# Designing a Nanobody against the Immunity Factor for TNT

An aspartate on a helix, with a second aspartate beside it, gives this binding site its most distinctive feature: a small patch of negative charge. Close by, the surface changes character, offering a glycine, a leucine and two prolines. A binder here has to deal with both charge and bare, greasy surface.

The target is the immunity factor for TNT, from Mycobacterium, a protein that neutralizes the toxin TNT. The binder is a nanobody, a single antibody domain that reaches its target mainly through three loops, CDR1, CDR2 and CDR3. Every structure and every outcome below is computed; nothing has been measured in a laboratory.

Target sequence: MTERIEVSARLAEWARSGGWGVSKAEDGRAMFWKEGGQLQYLLGRNGDGWFVITHLERSGPEFLVVAAPSMETVERYFFGDFGSSVRWHRRLPDVREPFSREELAPGFSLATRTFDGVENRMALIDSGGAVVAVSGKDVLRGTGRLVRLSVYVSATVDDIVGSFLDPEGKPLFSLR

Starting nanobody sequence: EVQLVESGGGLVQAGGSLRLSCVASGITSGFTHAAWYRQPPGNERDWVATITSVRTYYADSVKGRFTVSRDNAKNTLYLQMNSLEPEDTATYYCWDAPSQIWGQGTLVTVSS

This is the structural model for those sequences.
């Protein structure tokens, strides 16, 4: 068995509690899926060693969602992203998450970067100037995604999971 | 199976202090993410405080007066309540995130 990408057992359990299947794709990427495989997230590595999350619908093209240099950042992203699915499956009220530039976690900023030969990707930058992640082409969704990620990387997995399970989304979030 | 039992509630004069306890049975790693909520008479349940693996958080109405803490050797969550006001009158509940279990509640009554 050659491990190319292995998600943590905790993330796999979290995804399943949100109704996501967890599998390995034929090319070795980690896969999260719904709707009998019609909706997929794929997690792999690129030639520069970055972890890359893409989205795929059955007959459509694969789109970049988020890429990050560390697996910890990618796992934080998924813990956050699956959180609404977990709440829905548990019949908990929707939470409001940050989405605007002014809601960036302290010490973070947004900039543009070239990634995999594509210019003008939105990027999340930490207080030391390092690129934490880059987002896909959708400018509006890309900004909101990176704002949410700034909160997730500022927290522990316990804090993220606990907030999505909290009746009111506390302390990281609040009811919508 | 997890059970949470709150204690320490009672009648106290405004300006006074109380310490609530929540003892857990059936949790394996102690409290890692836990909260206190309160339900004032005739009202909905409100968030009071949360303790996580690294930090504590408080509702604005209790900041500076209440302190959440834990002793995981005793599987106990605490809420120290100082400078109590009549508006703090409520049934106080503890909640554990991993188990998603609520305690049965302990009544705090703050008189003028």
């Amino acid at each position: 068995m050659t491990e190319r990408i292995e998600v943590s057992a905790r993330l796999a359990e979290w995804a399943r509690s949100g109704g996501w299947g967890v599998s390995k794709a034929e090319d070795g990427r980690a896969m999260f899926w719904k709707e009998g495989g019609q909706l997929q997230y794929l997690l792999g590595r690129n030639g520069d060693g970055w972890f890359v999350i893409t989205h795929l619908e059955r007959s459509g093209p694969e789109f970049l969602v988020v890429a990050a240099p560390s697996m910890e950042t990618v796992e934080r992203y998924f813990f956050g992203d699956f959180g609404s699915s977990v709440r829905w499956h548990r019949r908990l009220p929707d939470v409001r998450e940050p989405f605007s530039r002014e809601e960036l976690a302290p010490g973070f900023s947004l900039a543009t970067r070239t990634f995999d030969g594509v210019e003008n990707r939105m990027a999340l930058i930490d207080s030391g100037g390092a690129v934490v992640a880059v987002s896909g082409k959708d400018v509006l969704r890309g900004t909101g995604r990176l704002v949410r990620l700034s909160v997730y990387v500022s927290a522990t997995v316990d804090d993220i999971v606990g907030s999505f399970l909290d009746p009111e989304g506390k302390p990281l979030f609040s009811l919508r | 199976e997890v059970q949470l039992v709150e204690s320490g509630g009672g009648l106290v004069q405004a300006g006074g202090s109380l310490r609530l306890s929540c003892v857990a049975s059936g949790i394996t790693s102690g409290f890692t993410h836990a909260a206190w909520y309160r339900q004032p008479p005739g009202n909905e349940r409100d968030w009071v405080a949360t303790i996580t693996s690294v930090r504590t958080y408080y509702a604005d109405s209790v900041k500076g007066r209440f302190t959440v803490s834990r002793d995981n050797a005793k599987n106990t969550l605490y809420l120290q309540m100082n400078s109590l006001e009549p508006e703090d009158t409520a049934t106080y509940y503890c909640w554990d995130a991993p188990s998603q279990i609520w305690g049965q509640g302990t009544l705090v009554t703050v008189s003028s």

Residues are numbered sequentially along each chain, not by an antibody scheme. The paired acids are the target's Asp158 and Asp159. Gly162 and Leu165 lie on helices too, while Pro167, Lys170 and Pro171 are in loops.

In the starting design, the binder's CDR1 places His33 against Gly162. From CDR2, Thr52 hydrogen-bonds to Asp159, Val54 meets Thr156, and Thr50 and Tyr57 rest on Pro171. In CDR3, Trp95 covers Leu165, Asp166 and Pro167, while Gln100 hydrogen-bonds to Arg90 and to the backbone of Leu165. The framework adds Tyr37, which hydrogen-bonds to Asp166, along with Trp47 on Lys170 and Trp102 on Pro167. This is the first baseline; each design below is compared with the baseline of its moment.

## A35L/A97V

This design enlarges two binder alanines, Ala35 in CDR1 to leucine and Ala97 in CDR3 to valine, and is predicted to bind far worse than the baseline. Ala35 made only slight contact with the target's Asp166, and Ala97 only slight contact with Gly162 and Leu165. With both changes, the model finds no placement it can trust. Added bulk in a close-fitting region is a likely cause, though the pair does not show which residue matters more. The baseline is unchanged.

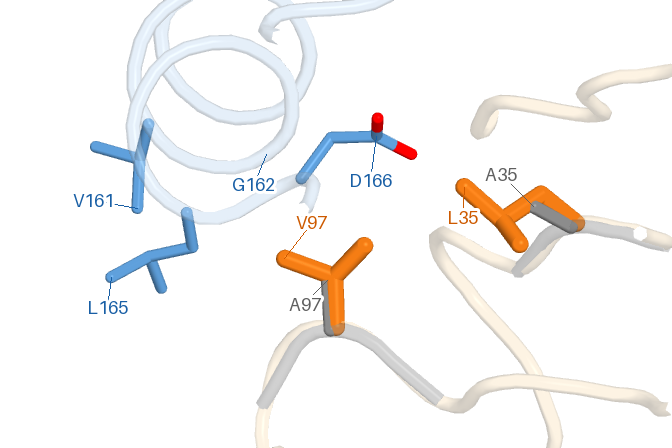
Binder changes A35L and A97V, laid onto the earlier design's pose, near target residues Val161, Gly162, Leu165 and Asp166, with old side chains gray, new ones orange and target residues blue. Only one of the repeated predictions is pictured each time, with dashes for its possible hydrogen bonds; the description keeps to bonds found in a majority of the models.

## T52V/A97Y

Here CDR2 Thr52 becomes valine and CDR3 Ala97 becomes tyrosine; the result is a far poorer predicted binder. Thr52 had contacted Asp159 and hydrogen-bonded to it, whereas Ala97 had only brushed Gly162 and Leu165. No reliable pose emerges for the new pair. Valine's side chain cannot hydrogen-bond, which may contribute, but the large tyrosine arrives at the same time and the two effects cannot be separated. The baseline stays in place.

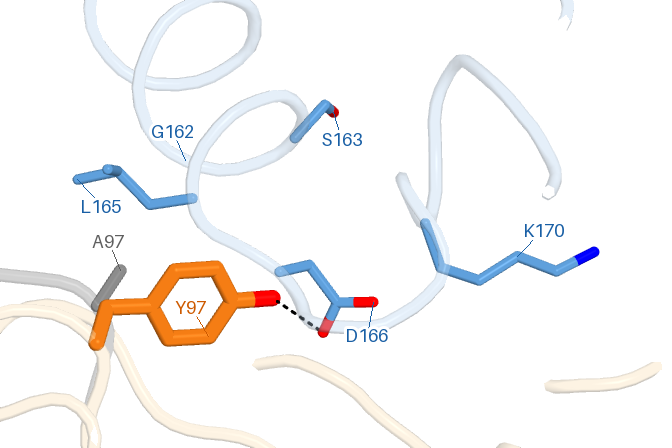
Binder change A97Y near target residues Gly162, Ser163, Leu165, Asp166 and Lys170.

## V54A

The single change in this design trims CDR2 Val54 to alanine, and predicted binding is about the same as the baseline's. Valine had rested against the target's Thr156. Alanine gives up that contact and only lightly meets Asp159. The valine contact therefore seems to contribute little to predicted binding. With no clear gain, the change is not carried forward.

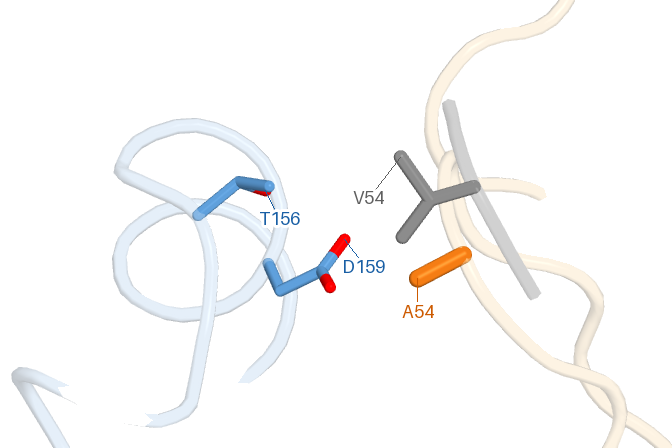
Binder change V54A near target residues Thr156 and Asp159.

## V54T/Q100H

With CDR2 Val54 changed to threonine and CDR3 Gln100 to histidine, the design is predicted to bind far worse. Val54 had touched Thr156. Gln100 had more at stake: hydrogen bonds to Arg90 and to the backbone of Leu165, plus close contact with both residues. The model no longer settles on a dependable pose. Histidine can carry a positive charge, which would be unwelcome beside Arg90, but the paired change leaves that only a possibility. The baseline does not move.

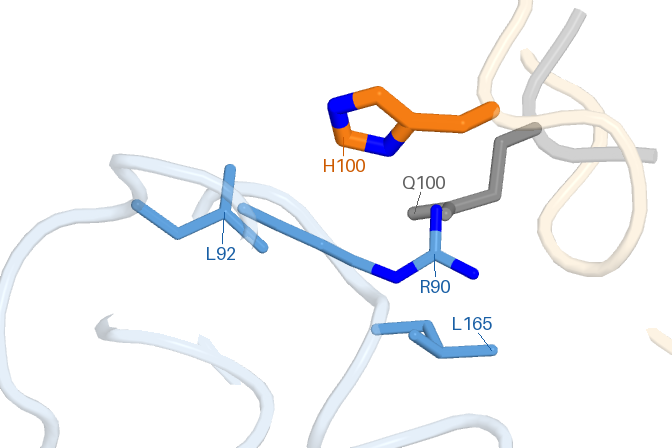
Binder change Q100H near target residues Arg90, Leu92 and Leu165.

## S53N/R55Y

Two neighboring parts of CDR2 change together, Ser53 to asparagine and Arg55 to tyrosine, giving a far poorer predicted binder than the baseline. Ser53 had made light contact with Thr156, Asp158 and Asp159, and Arg55 had no steady contact with the target at all. After the changes, no pose is predicted with confidence. So little was lost at either position that the contacts do not explain the size of the fall. Neither change is kept.

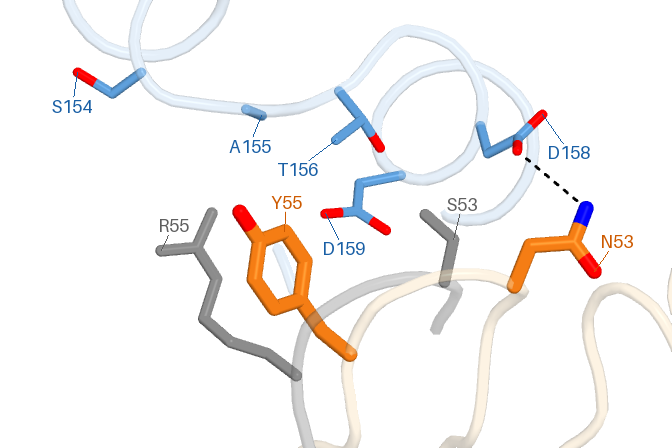
Binder changes S53N and R55Y near target residues Ser154, Ala155, Thr156, Asp158 and Asp159.

## Y57F

This design removes one hydroxyl group by turning CDR2 Tyr57 into phenylalanine, and it is predicted to bind worse than the baseline. The tyrosine had rested on Pro171, and phenylalanine keeps the aromatic ring that could do the same. Even so, the predicted placement becomes unreliable. Tyr57 showed no hydrogen bond to the target in this baseline, so the contacts leave the loss unexplained. Tyr57 remains.

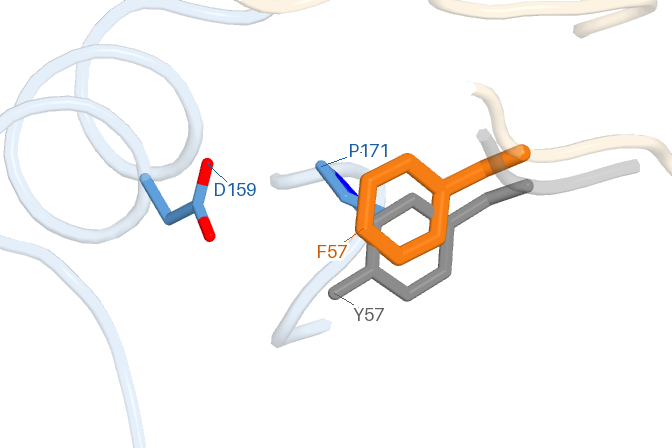
Binder change Y57F near target residues Asp159 and Pro171.

## H33Y/A35R

Both changes fall in CDR1, His33 to tyrosine and Ala35 to arginine, and together they are predicted to bind far worse. His33 had covered Gly162, while Ala35 had touched Asp166 only slightly. The model now gives no trustworthy pose. Arginine's charge is opposite to that of Asp166, yet this does not rescue the design; its length may be a problem where alanine sat, although the tyrosine could also be responsible. The baseline is retained.

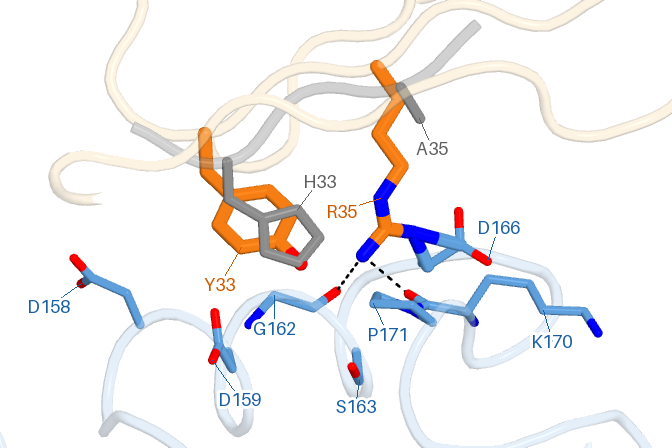
Binder changes H33Y and A35R near target residues Asp158, Asp159, Gly162, Ser163, Asp166, Lys170 and Pro171.

## T52F/Y57I

In CDR2, Thr52 becomes phenylalanine and Tyr57 becomes isoleucine, and the design is a far poorer predicted binder. The baseline's Thr52 hydrogen-bonded to Asp159, and its Tyr57 rested on Pro171. Neither replacement is given a confident position on the target. Phenylalanine's side chain has no group to replace threonine's hydrogen bond, a plausible part of the loss, but the simultaneous removal of an aromatic ring at 57 prevents a firm assignment. Both changes are set aside.

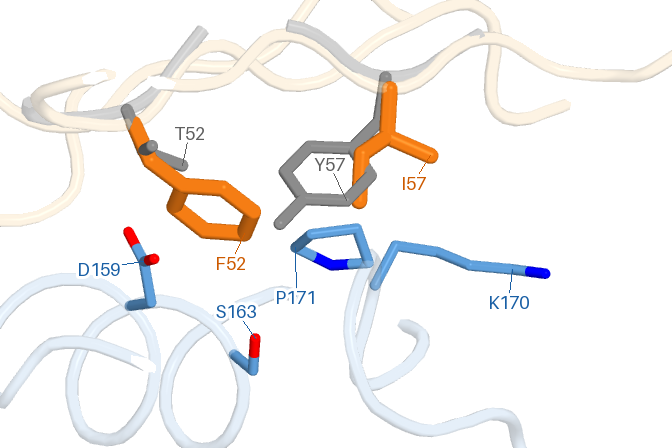
Binder changes T52F and Y57I, laid onto the earlier design's pose, near target residues Asp159, Ser163, Lys170 and Pro171.

## H33F/R55H

This design changes CDR1 His33 to phenylalanine and CDR2 Arg55 to histidine, and it is predicted to bind far better than the baseline. His33 had met only Gly162; Phe33 spreads its contact over Asp159, Gly162 and Pro171. Arg55 had no steady partner, whereas His55 hydrogen-bonds to Asp159. A nonpolar ring against glycine and proline, together with a new polar link to the acid, plausibly accounts for the gain, but the share due to each change is unknown. Both are carried forward into the new baseline.

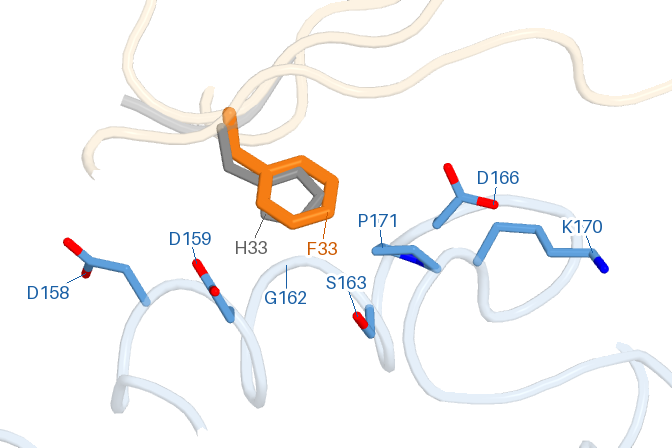
Binder change H33F near target residues Asp158, Asp159, Gly162, Ser163, Asp166, Lys170 and Pro171.

## S53R

A single CDR2 change, Ser53 to arginine, gives a design predicted to bind better than the baseline. Serine had touched Asp158 only lightly. Arginine forms a salt bridge with that acid, though it also comes near Arg10, a target residue of the same charge. Elsewhere, the binder's Tyr57 gains contact with Asp159. The attraction between Arg53 and Asp158 probably outweighs the repulsion from Arg10. Arg53 joins Phe33 and His55 in the baseline.

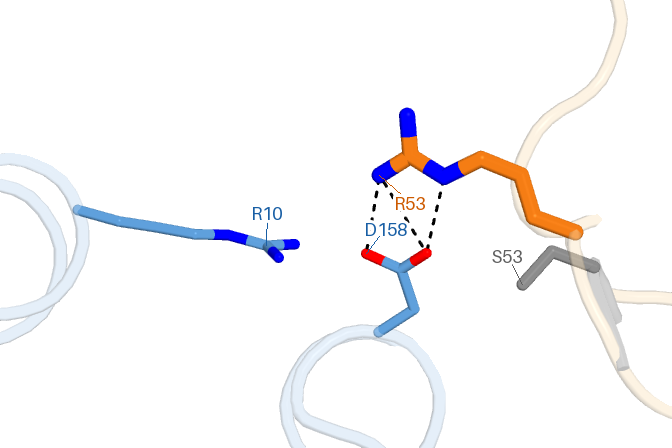
Binder change S53R near target residues Arg10 and Asp158.

## T52S/Y57F

Two CDR2 side chains become slightly smaller, Thr52 to serine and Tyr57 to phenylalanine, and this is a better predicted binder than the baseline. Ser52 keeps the hydrogen bond to Asp159 but not threonine's wider contact. Phe57 still lies against Asp159 and Pro171, though it gives up the hydrogen bond that Tyr57 now made to Asp159. Gln100 also loses its contact with Leu165. These are mostly losses, so the contacts do not explain the improvement. Notably, Y57F was predicted to be harmful alone in the starting design; its effect may depend on its surroundings. Ser52 and Phe57 enter the baseline.

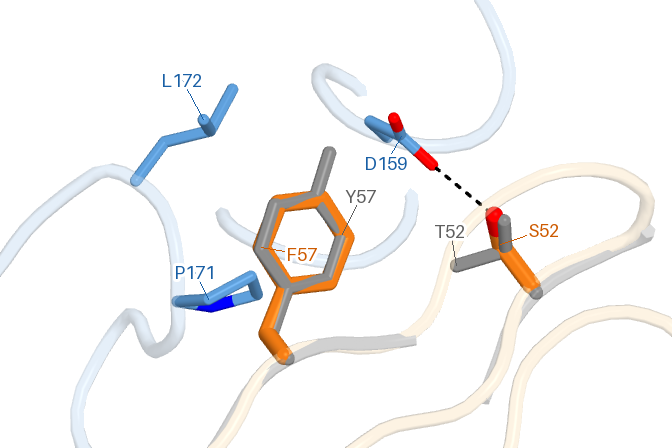
Binder changes T52S and Y57F near target residues Asp159, Pro171 and Leu172.

## F57I/W95G

Here CDR2 Phe57 is changed to isoleucine and CDR3 Trp95 to glycine, with predicted binding far worse than the baseline's. Phe57 had covered Asp159 and Pro171, and Trp95 had covered Leu165, Asp166 and Pro167. The model cannot place the altered binder with confidence. Glycine has no side chain to replace tryptophan's broad surface, which probably hurts, but the loss of the ring at 57 may matter too. The baseline keeps both aromatics.

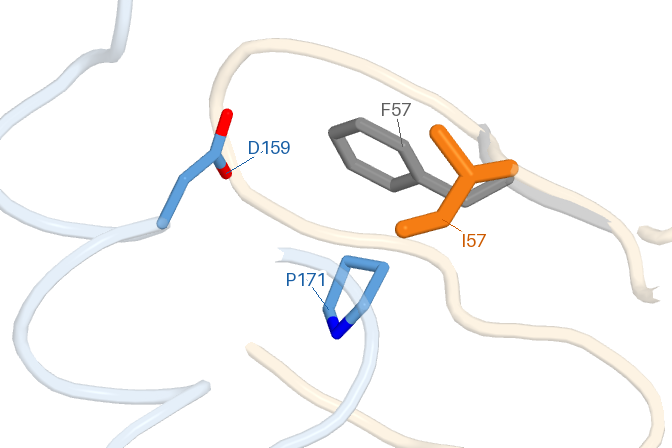
Binder change F57I, laid onto the earlier design's pose, near target residues Asp159 and Pro171.

## F57N/A97L

Changing CDR2 Phe57 to asparagine and CDR3 Ala97 to leucine produces a far poorer predicted binder. Phe57 had rested on Asp159 and Pro171; Ala97 had met Leu165 only faintly. Their replacements have no dependable predicted pose. Asparagine is polar and lacks an aromatic ring, making it a doubtful partner for Pro171, yet the larger residue at 97 could be equally to blame. The baseline carries on unaltered.

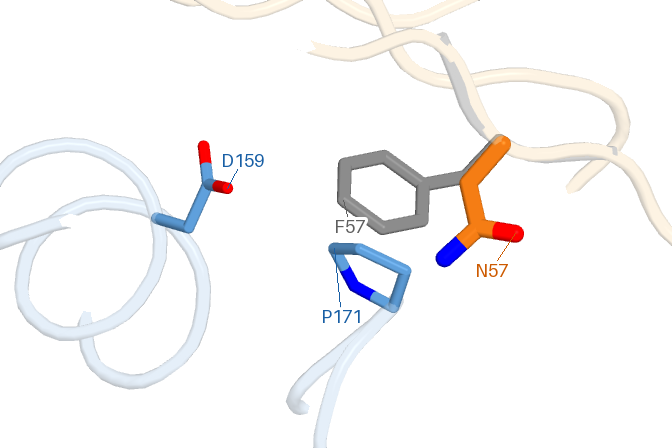
Binder change F57N, laid onto the earlier design's pose, near target residues Asp159 and Pro171.

## F33L/R53I

This design replaces CDR1 Phe33 with leucine and CDR2 Arg53 with isoleucine, and it is predicted to bind far worse. In the baseline, Phe33 lay on Gly162 and Pro171 while Arg53 held its salt bridge to Asp158. Now the binder adopts a different pose: Leu33 contacts the target's Phe99 and Leu140, and Ile53 has no steady contact. Uncharged isoleucine cannot form the salt bridge, a likely contribution, though the change at 33 may also help displace the binder. Neither change is adopted.

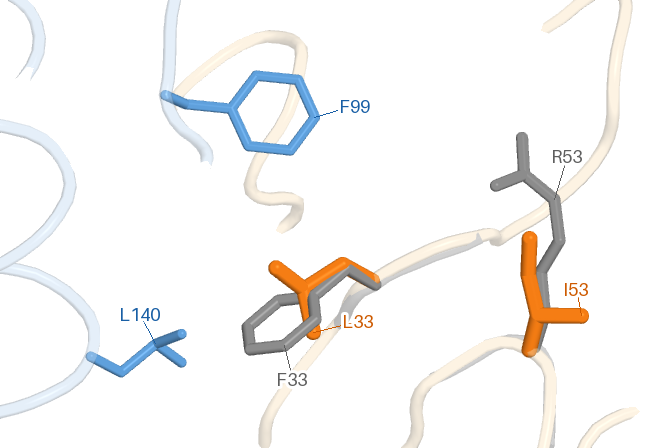
Binder changes F33L and R53I, with the old binder laid onto the new pose, near target residues Phe99 and Leu140.

## S52R/F57R

Two arginines enter CDR2, replacing Ser52 and Phe57, and predicted binding is far worse than the baseline's. Ser52 had hydrogen-bonded to Asp159, and Phe57 had covered Asp159 and Pro171. The pose again differs: Arg52 forms a salt bridge with the target's Glu102, while Arg57 finds no steady partner. The added positive charge may favor another acidic spot over the intended one, but the two arginines cannot be judged separately. Ser52 and Phe57 stay.

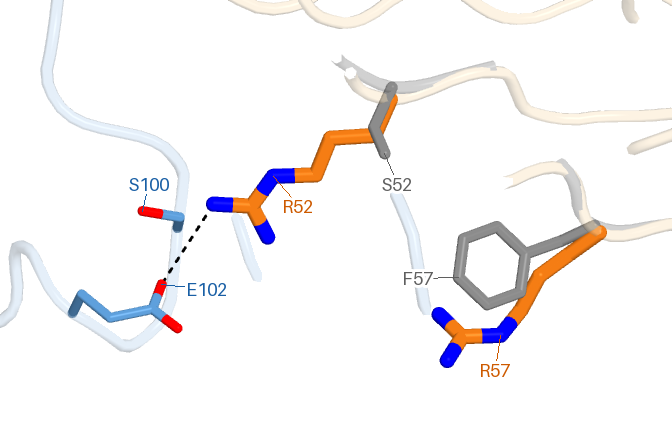
Binder changes S52R and F57R, with the old binder laid onto the new pose, near target residues Ser100 and Glu102.

## S52T/Q100S

With CDR2 Ser52 returned to threonine and CDR3 Gln100 shortened to serine, the design is predicted to bind about as well as the baseline. Thr52 keeps the hydrogen bond to Asp159. Gln100 had made only light contact with Arg90 and Leu165, and Ser100 now hydrogen-bonds to Arg90. Phe33 gains contact with Ser163, while Arg53 loses some of its contact with Asp158. These small gains and losses may roughly cancel. The baseline is left as it was.

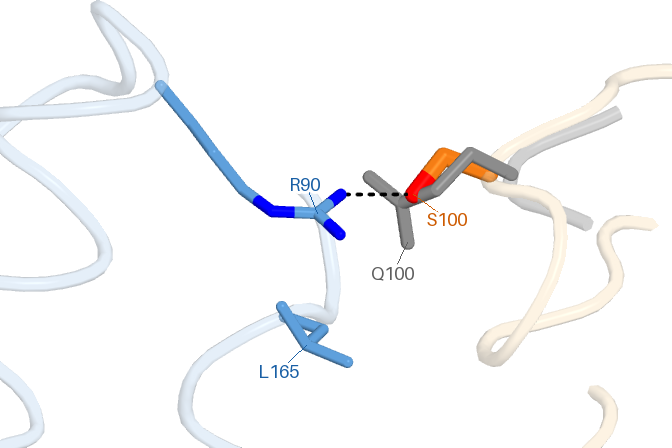
Binder change Q100S near target residues Arg90 and Leu165.

## W95R

This design tests CDR3 position 95 alone, changing Trp95 to arginine, and is a far poorer predicted binder. The tryptophan had lain across Leu165, Asp166 and Pro167. With arginine there, no reliable pose is found, even though Asp166 carries the opposite charge. Arginine probably cannot replace the large nonpolar surface that tryptophan offers to leucine and proline. Trp95 is kept.

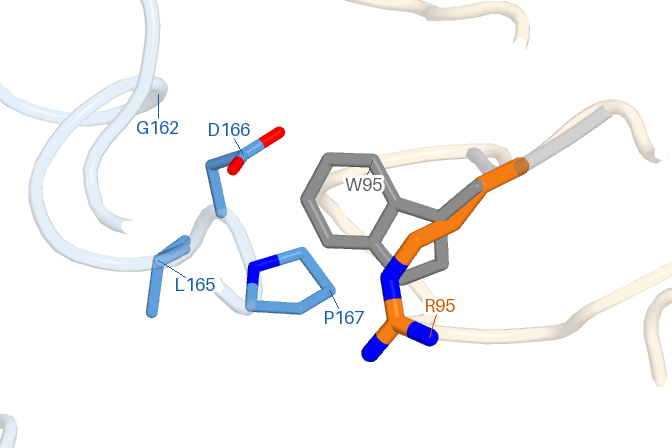
Binder change W95R, laid onto the earlier design's pose, near target residues Gly162, Leu165, Asp166 and Pro167.

## F33Y

One hydroxyl group is added in CDR1 as Phe33 becomes tyrosine, and the design is predicted to bind far worse than the baseline. Phe33 had rested on Gly162 and Pro171. In the new model the binder shifts, bringing Tyr33 to Phe99 and Leu140. Thr50 loses Pro171, and Arg53 loses contact with Asp158. Since only the hydroxyl differs, its extra size or polarity is the likely trigger. Phe33 remains in the baseline.

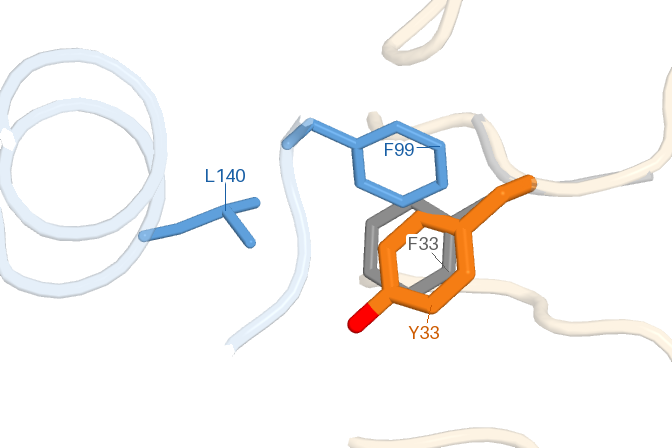
Binder change F33Y, with the old binder laid onto the new pose, near target residues Phe99 and Leu140.

## The final design

The best predicted binder is the baseline formed by T52S/Y57F. It carries five changes from the start: H33F, T52S, S53R, R55H and Y57F. It is predicted to bind far better than the starting design, and its modelled interface is confident.

Final nanobody sequence: EVQLVESGGGLVQAGGSLRLSCVASGITSGFTFAAWYRQPPGNERDWVATISRVHTFYADSVKGRFTVSRDNAKNTLYLQMNSLEPEDTATYYCWDAPSQIWGQGTLVTVSS

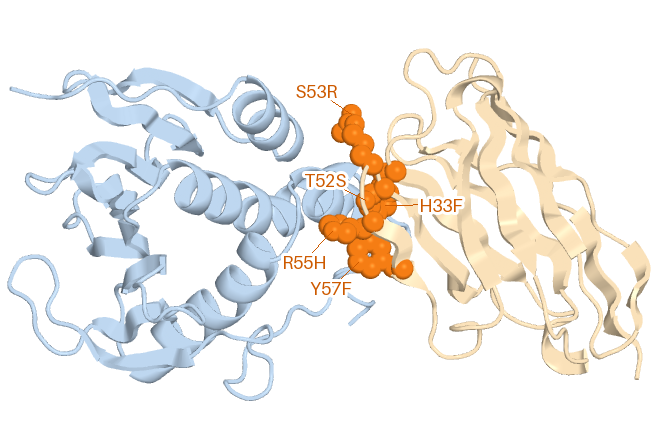
The whole final complex, with the target pale blue, the binder pale orange and the side chains that differ from the start shown as orange spheres.

## What this target wants from a binder

The predictions favor a binder that combines aromatic cover with a few well-matched polar groups. At position 33, phenylalanine is the best supported choice for Gly162 and Pro171. Tyrosine alone is predicted to be much worse there, and leucine appears only in a failed pair. At 95, tryptophan suits the surface of Leu165, Asp166 and Pro167; arginine alone fails, and glycine fails in a pair. Position 57 favors an aromatic residue, but whether tyrosine or phenylalanine is better seems to depend on the rest of the design.

The acidic pair calls for different chemistry. A small hydroxyl residue at 52, serine or threonine, keeps the hydrogen bond to Asp159; designs with valine, phenylalanine or arginine there all fare far worse, though always with a second change. Arginine at 53 has the clearest support, since it improves predicted binding by itself and pairs with Asp158. Histidine at 55 can reach Asp159, but its benefit was never separated from that of Phe33.

Some positions ask for restraint. Alanine at 35 and 97 is the cautious choice, because every design with a larger residue at either place is predicted to be far worse, again always in pairs. Position 54 tolerates valine or alanine, and position 100 appears to accept glutamine or serine, while histidine there is doubtful. Tyr37, Trp47, Thr50 and Trp102 also contribute to the modelled interface, but they were never varied, so their importance remains untested.

The main things to avoid are losing the aromatic cover, placing bulk where alanine sits, and adding positive charge without a matching acid in the intended pose. Even a small change can move the binder elsewhere on the target, so the predicted pose deserves as much attention as any single contact.